# Reshaping a minibinder against a Pseudomonas viridiflava LprI family protein

An arginine on one of the target's helices meets the starting binder in several ways at once: it pairs with acidic side chains, hydrogen-bonds to the backbone and rests against a leucine. It belongs to a lysozyme inhibitor LprI family protein from Pseudomonas viridiflava.

Target sequence: MRKGRKNTADARLNDSYKKLIARAQRQYRSDARLGDEFKAKLKESQRAWLKLRDTNCPLEAFEIEVGQAAYLTTINNCVAGMSLERAAYLDKVLPDI

Starting minibinder, 63 residues: MSEKAKNLLEMMLNLMDDDDDIEDVKEDFKNSAKIKGIDDEDDLKEILEIAKIYLKKLKEKKQ

Backbone model:
């Protein structure tokens, strides 16, 4: 079985983010100021989301000792799940016309 | 570089701004790398160096 569903989730998130930037560039090509504002707000939102993920996942594993395999499994599942959900959300922001 | 480290680097570069402080960037990266289980010291050093160079380039374009 191929390893890397967790790696695939991060790659999926990066792809969704880049595609959204590209959509914004296309949709706001006649209004660079608005396009720049959209991209700045998106980046701010994404930075906040990343902080949320990286603090939430240790919380989900709180009662598991860090050296145990179940700790890493819980962290990895949380990271993958949150990242796939975020990617799906980003795919729906600013849909193509 | 491992696939995990490559994906984290890409995420970091996508989110950096020209007004970021390099020490804050390093701390955020180290926290995310810890969560992701990235513990290869050579990969960590390479990523931090790339981020530092990229931040410098962003600041130079701001002028």
């Amino acid at each position: 079985m191929r390893k890397g569903r967790k790696n695939t989730a991060d790659a999926r998130l990066n792809d969704s983010y880049k595609k959204l930037i590209a959509r914004a560039q296309r949709q706001y090509r006649s209004d660079a100021r608005l396009g720049d504002e959209f991209k700045a707000k998106l980046k701010e939102s994404q930075r906040a989301w990343l902080k949320l993920r990286d603090t939430n996942c240790p919380l989900e594993a709180f009662e598991i000792e860090v050296g145990q395999a179940a700790y890493l499994t819980t962290i990895n599942n949380c990271v993958a799940g949150m990242s796939l959900e975020r990617a799906a959300y980003l795919d729906k922001v600013l849909p193509d016309i | 570089m491992s696939e995990k480290a490559k994906n984290l680097l890409e995420m970091m570069l996508n989110l950096m701004d020209d007004d970021d402080d390099i020490e804050d960037v390093k701390e955020d990266f180290k926290n995310s790398a810890k969560i992701k289980g990235i513990d290869d010291e050579d990969d960590l050093k390479e990523i931090l160096e790339i981020a530092k160079i990229y931040l410098k380039k962003l600041k130079e374009k701001k002028q």

That arginine is target R47, part of a largely helical site that the binder covers with its first two helices and the loop between them. All structures and outcomes here are computed predictions, not measurements. Each variant is built on the best design so far, called the template, and compared with it. Replacements always refer to binder residues.

## 1. E10S

Binder E10, in the first helix, lies against target N14 and forms a salt bridge with target K18. Replacing it with serine is predicted to weaken binding.

Serine only grazes these residues. It is probably too short to cover the patch, and it has no charge to offer the lysine. The starting design remains the template.

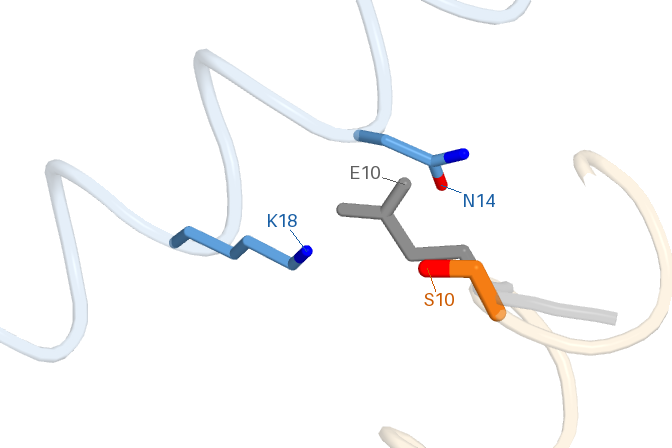
E10S beside target N14 and K18, with the old side chain in gray, the new one in orange and target residues in blue. In every panel, a dashed line is a polar contact in that particular model; the description keeps to bonds found in a majority of the models.

## 2. D20N

In the loop after the first helix, binder D20 forms a salt bridge with target R47. The variant with asparagine here is predicted to bind worse.

Asparagine hardly reaches the arginine, and the backbone of binder L15 also loses its hydrogen bond to it. Since aspartate and asparagine are nearly the same size, the missing charge is the likely cause. The template keeps D20.

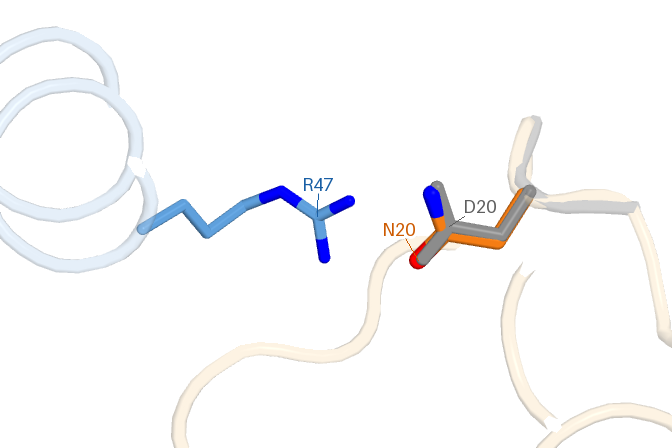
D20N shown with target R47.

## 3. M16D

Binder M16 begins the loop and hydrogen-bonds through its backbone to target K43. Aspartate in its place is expected to reduce affinity sharply.

No reliable bound arrangement emerges, so contacts cannot explain the loss. Even a residue that meets the target through its backbone may need its side chain, perhaps to shape the loop. Methionine stays.

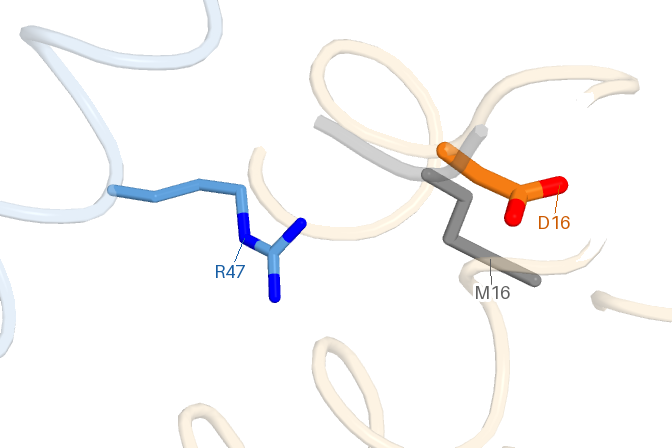
M16D shown with target R47.

## 4. D20V+S32A

This variant replaces binder D20, the loop partner of target R47, and binder S32, which hydrogen-bonds from the second helix to target D54. Together the replacements are predicted to impair binding, and neither is kept.

Valine makes only glancing contact with target R47, as does alanine with target R53 and D54. The backbone of binder N14 gains a hydrogen bond to target Y17, which apparently cannot offset the lost polar pairings. Either replacement, or both, could be responsible.

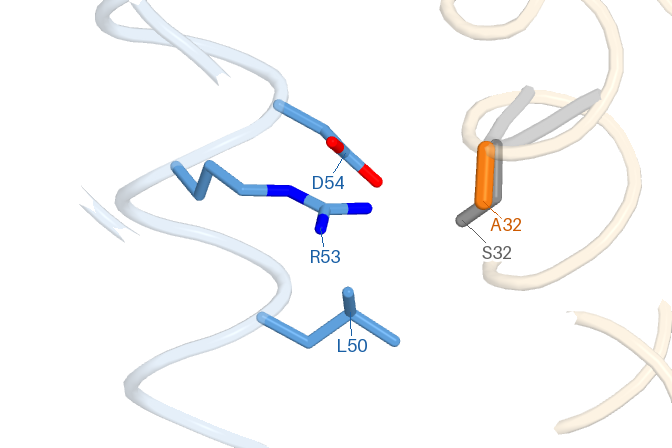
S32A with target L50, R53 and D54.

## 5. N14T

Binder N14, in the first helix, rests against target Y17. Threonine here leaves predicted binding about the same.

It keeps the tyrosine contact, while binder M11 comes against target N14 and binder K36 against target D10. Extra contacts do not necessarily make a better design, and the template is unchanged.

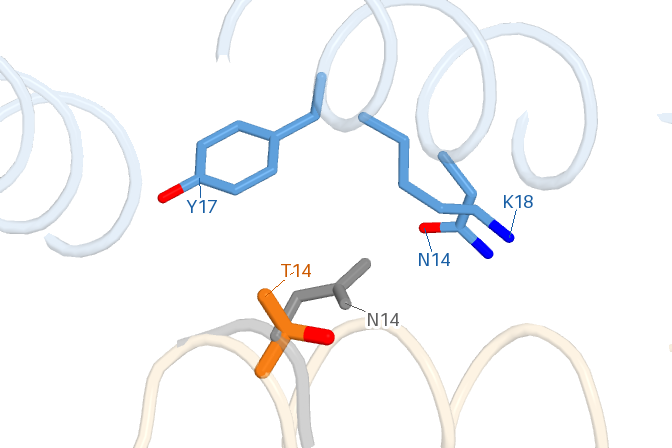
N14T with target N14, Y17 and K18.

## 6. K36M

From the second helix, binder K36 forms a salt bridge with target D10. Exchanging it for methionine is predicted to improve binding.

Methionine lies against both D10 and R53 of the target. A lysine here sits near a positive residue as well as a negative one and is costly to strip of water, so a neutral chain may suit the spot better. K36M enters the template.

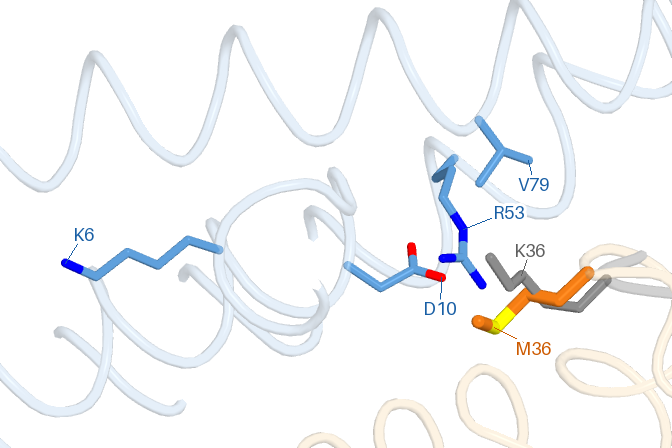
K36M among target K6, D10, R53 and V79.

## 7. M16Y+D20Y

Tyrosines replace binder M16, whose backbone bonds to target K43, and binder D20, which pairs with target R47. The combination is predicted to diminish binding greatly and is set aside.

Both rings settle against target R47, and binder Y20 hydrogen-bonds to it. However, the arginine loses its salt bridges to binder positions 17 and 20, the backbone bond to target K43 disappears, and binder M36 leaves target R53. Aromatic contact seems a poor substitute for the loop's polar network, though the effects of the two tyrosines cannot be separated.

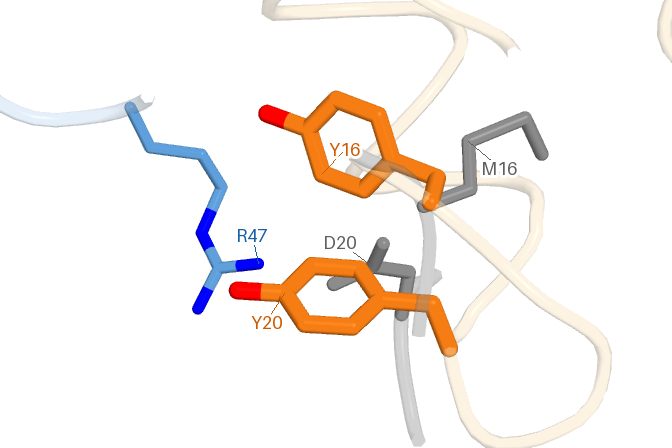
M16Y+D20Y with target R47.

## 8. N7K

In the template, binder N7 in the first helix hydrogen-bonds to target T8, touches target D10 and A11, and bonds through its backbone to target N14. With lysine here, the design is predicted to bind far worse.

Lysine retains these contacts except the bond to target T8, and binder M36 slips off target D10. The lost hydrogen bond may matter, as may adding positive charge near the target's basic N-terminal stretch. Asparagine stays.

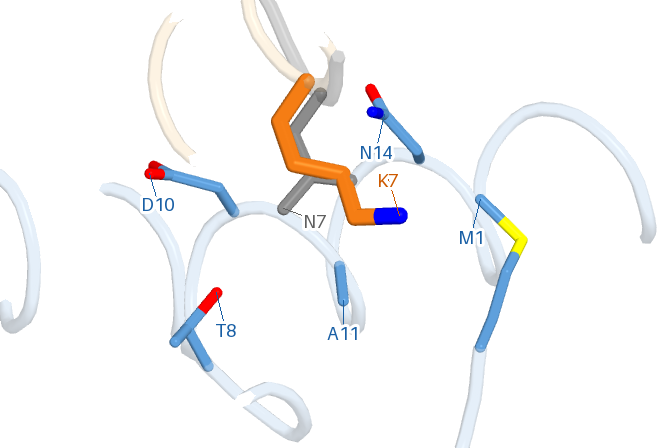
N7K with target M1, T8, D10, A11 and N14.

## 9. N7D

The same binder asparagine, in contact with target T8, D10, A11 and N14, now becomes aspartate. Expected affinity is essentially unchanged, so the template stands.

Aspartate preserves those contacts and forms a salt bridge with target R5, as does binder E3. Binder K4 and M11 also gain contacts, but binder D28 loses its salt bridge to target K51, and binder M36 leaves target D10 and R53. Gains and losses may cancel. Taken with the lysine result, this suggests that position 7 suits a short side chain able to bond to target T8.

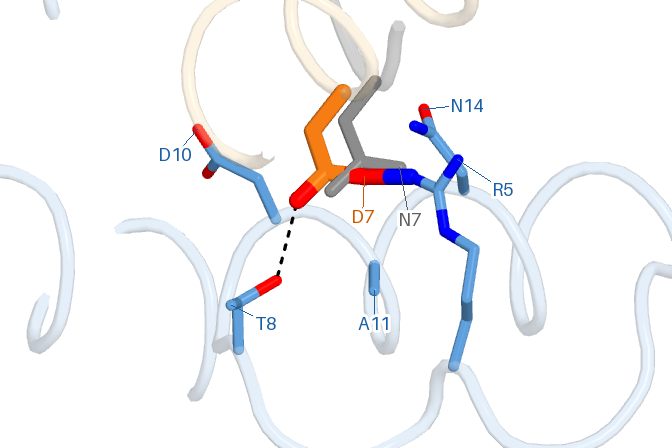
N7D with target R5, T8, D10, A11 and N14.

## 10. E10F

Phenylalanine replaces binder E10, which touches target N14 and pairs with target K18. The variant is predicted to bind about as well as the template and is not adopted.

The ring covers both target residues, although binder N14 loses touch with target Y17. Unlike serine, phenylalanine is large enough to span the patch, so surface contact can apparently stand in for the salt bridge.

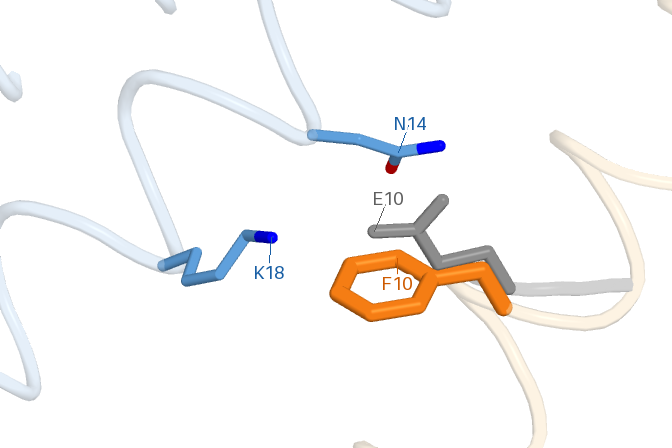
E10F beside target N14 and K18.

## 11. E10S+L15R

Serine again replaces binder E10, the neighbor of target N14 and K18. Arginine replaces binder L15, which nestles among target Y17, Q46 and R47 at the end of the first helix. The pair is predicted to weaken binding severely and is dropped.

The modelled complex is too uncertain for contacts to be read. E10S alone brought a smaller loss on an earlier template, which suggests that L15R adds harm, plausibly by forcing a long, positive side chain next to target R47.

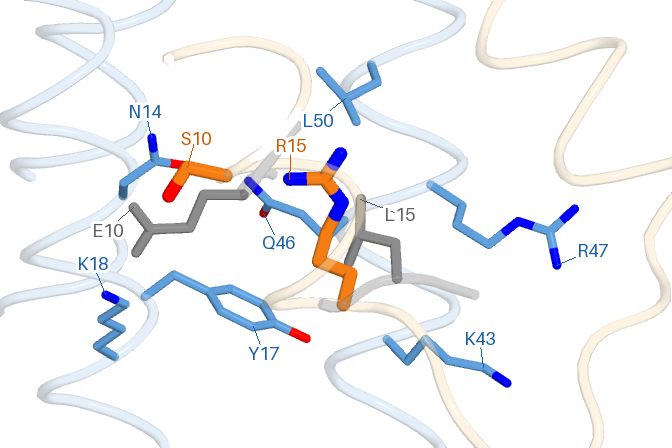
E10S+L15R with target N14, Y17, K18, K43, Q46, R47 and L50.

## 12. M36L

Binder M36, lying against target D10 and R53, becomes leucine. Predicted binding hardly moves.

Leucine touches target V79 instead, and binder K4 gains a hydrogen bond to target N76. Two nonpolar residues thus fare alike with different partners, hinting that nonpolar character matters more here than any particular contact. The template retains methionine.

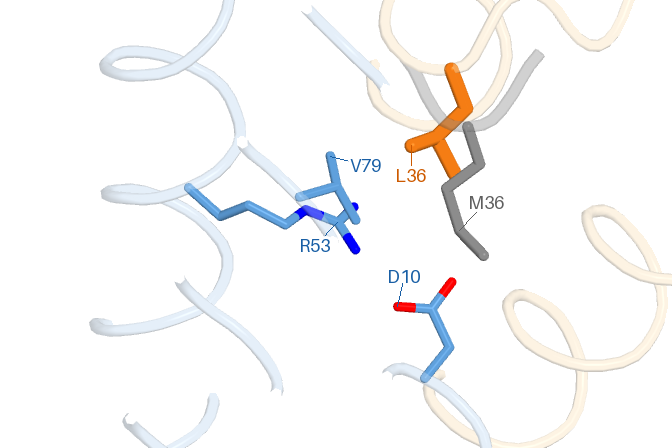
M36L with target D10, R53 and V79.

## 13. N31L

Binder N31, in the second helix, only brushes target D54. A leucine at this position is expected to enhance affinity.

Leucine makes fuller contact with that aspartate, while binder M36 loses contact with target R53. Even a charged residue has carbon atoms to lean on, and covering them probably supplies the gain. N31L joins K36M in the template.

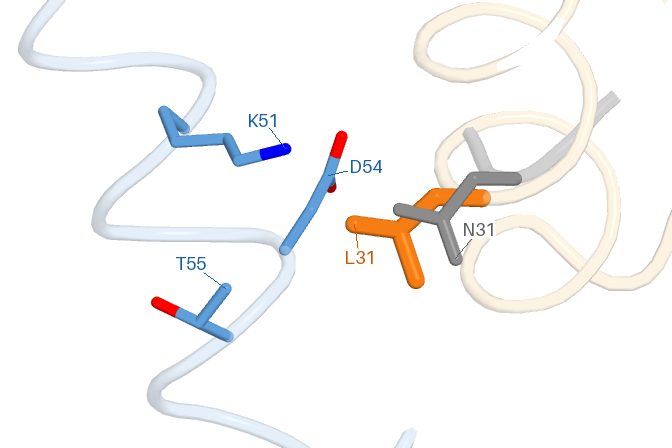
N31L with target K51, D54 and T55.

## 14. L15M

Binder L15 sits among target Y17, Q46 and R47, with its backbone hydrogen-bonded to the arginine. Changing it to methionine is predicted to impair binding substantially.

Methionine keeps the backbone bond and touches target Q46, R47 and L50, but no longer Y17. Binder D17 also loses its salt bridge to target R47. Being hydrophobic seems insufficient here: leucine's branched shape probably fits against the tyrosine in a way that a linear chain does not. Leucine stays.

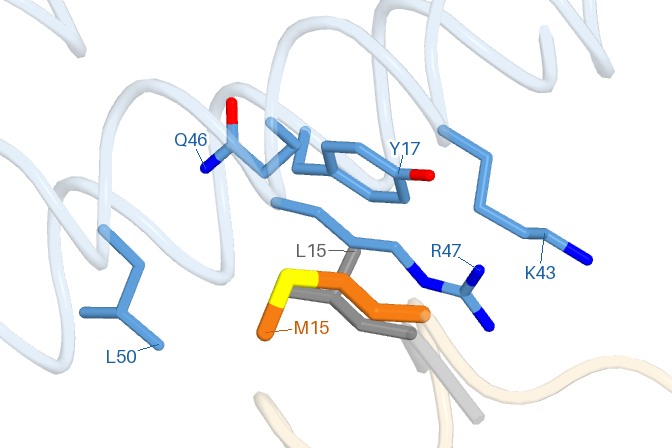
L15M among target Y17, K43, Q46, R47 and L50.

## 15. D17V

Binder D17, in the loop, forms salt bridges with target K43 and R47. Valine in its place has little effect on predicted binding and is not carried forward.

The bridges vanish, and valine simply rests against target K43. Surface salt bridges often yield little net benefit because water competes for the charges. That may apply here, in contrast to binder D20.

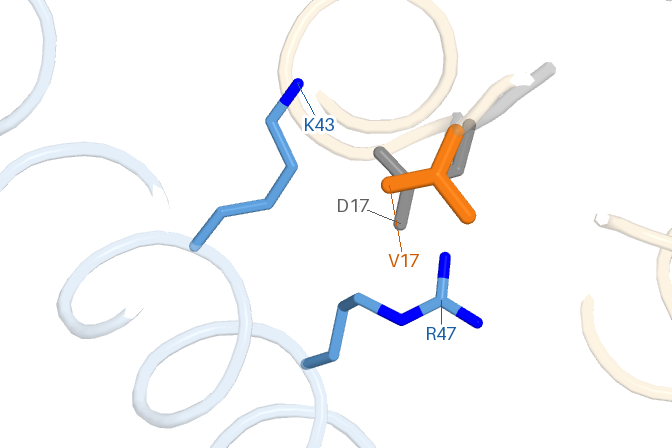
D17V with target K43 and R47.

## 16. E10K

This replacement reverses the charge of binder E10, which lies against target N14 and pairs with target K18. It is predicted to diminish binding.

The new lysine skims target N14 and has no contact with target K18, which may repel it. Glutamate and phenylalanine both engage this patch, whereas serine and lysine largely leave it bare, a likely reason for their shared outcome. Glutamate remains.

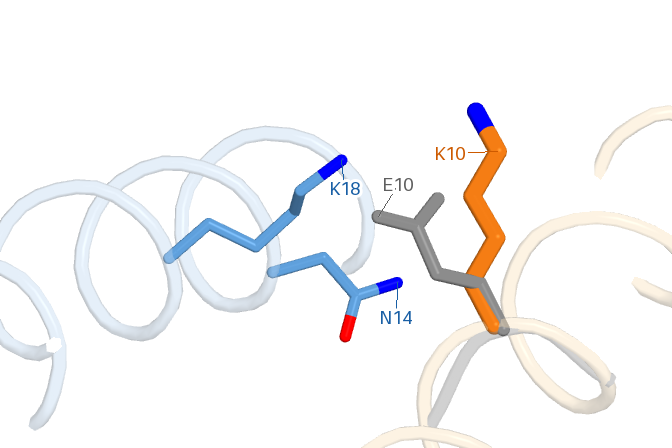
E10K beside target N14 and K18.

## 17. N14M+I35V

Methionine replaces binder N14, beside target Y17, and valine replaces binder I35, which touches target D54 and P58 from the second helix. Together they are predicted to boost binding.

Methionine stretches across target N14, Y17 and K18, while valine keeps isoleucine's partners. Binder E10 adds a hydrogen bond to target N14 and closer contact with target K18, and binder M11 reaches target L13. A snugger first helix is a plausible explanation, but neither replacement is tested alone, so the credit belongs to the pair. Both enter the template.

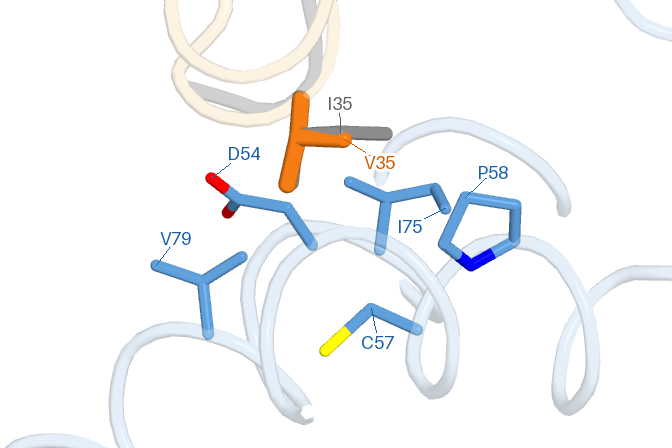
I35V with target D54, C57, P58, I75 and V79.

## 18. D17K+L44I

Lysine replaces binder D17, the partner of target K43 and R47. Isoleucine replaces binder L44, in the third helix, which has no lasting contact with the target. The variant is predicted to bind much like the template, and neither replacement is kept.

Lysine lies along target K43, E44 and R47 and forms a salt bridge with E44, which may offset the like charge of R47 nearby. Binder I44 makes no stable target contact either, and binder M36 regains target R53.

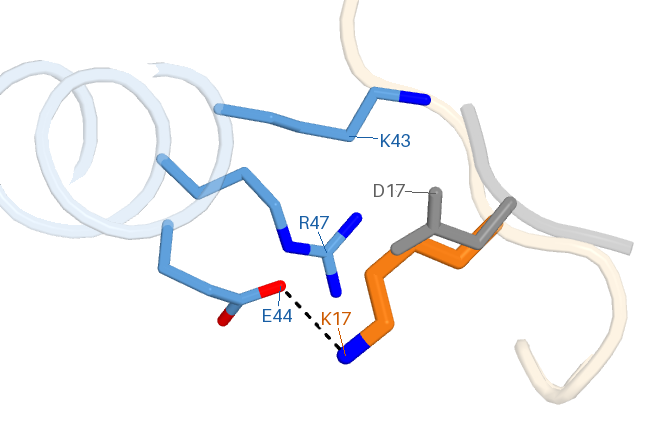
D17K with target K43, E44 and R47.

## What the predictions favor

The best design carries N14M+N31L+I35V+K36M. It is predicted to bind far better than the starting design, and its interface is modelled with confidence.

Final sequence: MSEKAKNLLEMMLMLMDDDDDIEDVKEDFKLSAKVMGIDDEDDLKEILEIAKIYLKKLKEKKQ

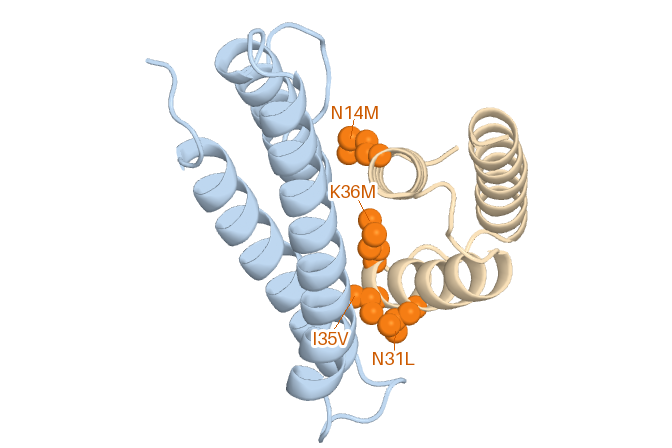
The final complex, with the target in pale blue, the binder in pale orange and side chains that differ from the start as orange spheres.

Around target R47, the predictions favor leucine at binder position 15, methionine at 16 and a negatively charged aspartate at 20. Neighboring position 17 is more permissive, accepting valine or, alongside L44I, lysine.

Along the binder's first helix, they favor a short hydrogen-bonding residue, asparagine or aspartate, at 7. Position 10 needs a side chain that covers target N14 and K18, such as glutamate or phenylalanine. Methionine at 14 extends over the same patch and is favored together with valine at 35.

On the second helix, nonpolar side chains suit a target surface that is rich in charge: leucine at 31, and methionine or leucine at 36. Binder M11, D28 and S32 also contact the target in the final design, though their individual contributions are untested.

The binder changes to avoid, by these predictions, are lysine at 7 or 10, serine at 10, methionine and probably arginine at 15, aspartate at 16, paired tyrosines at 16 and 20, and loss of the negative charge at 20.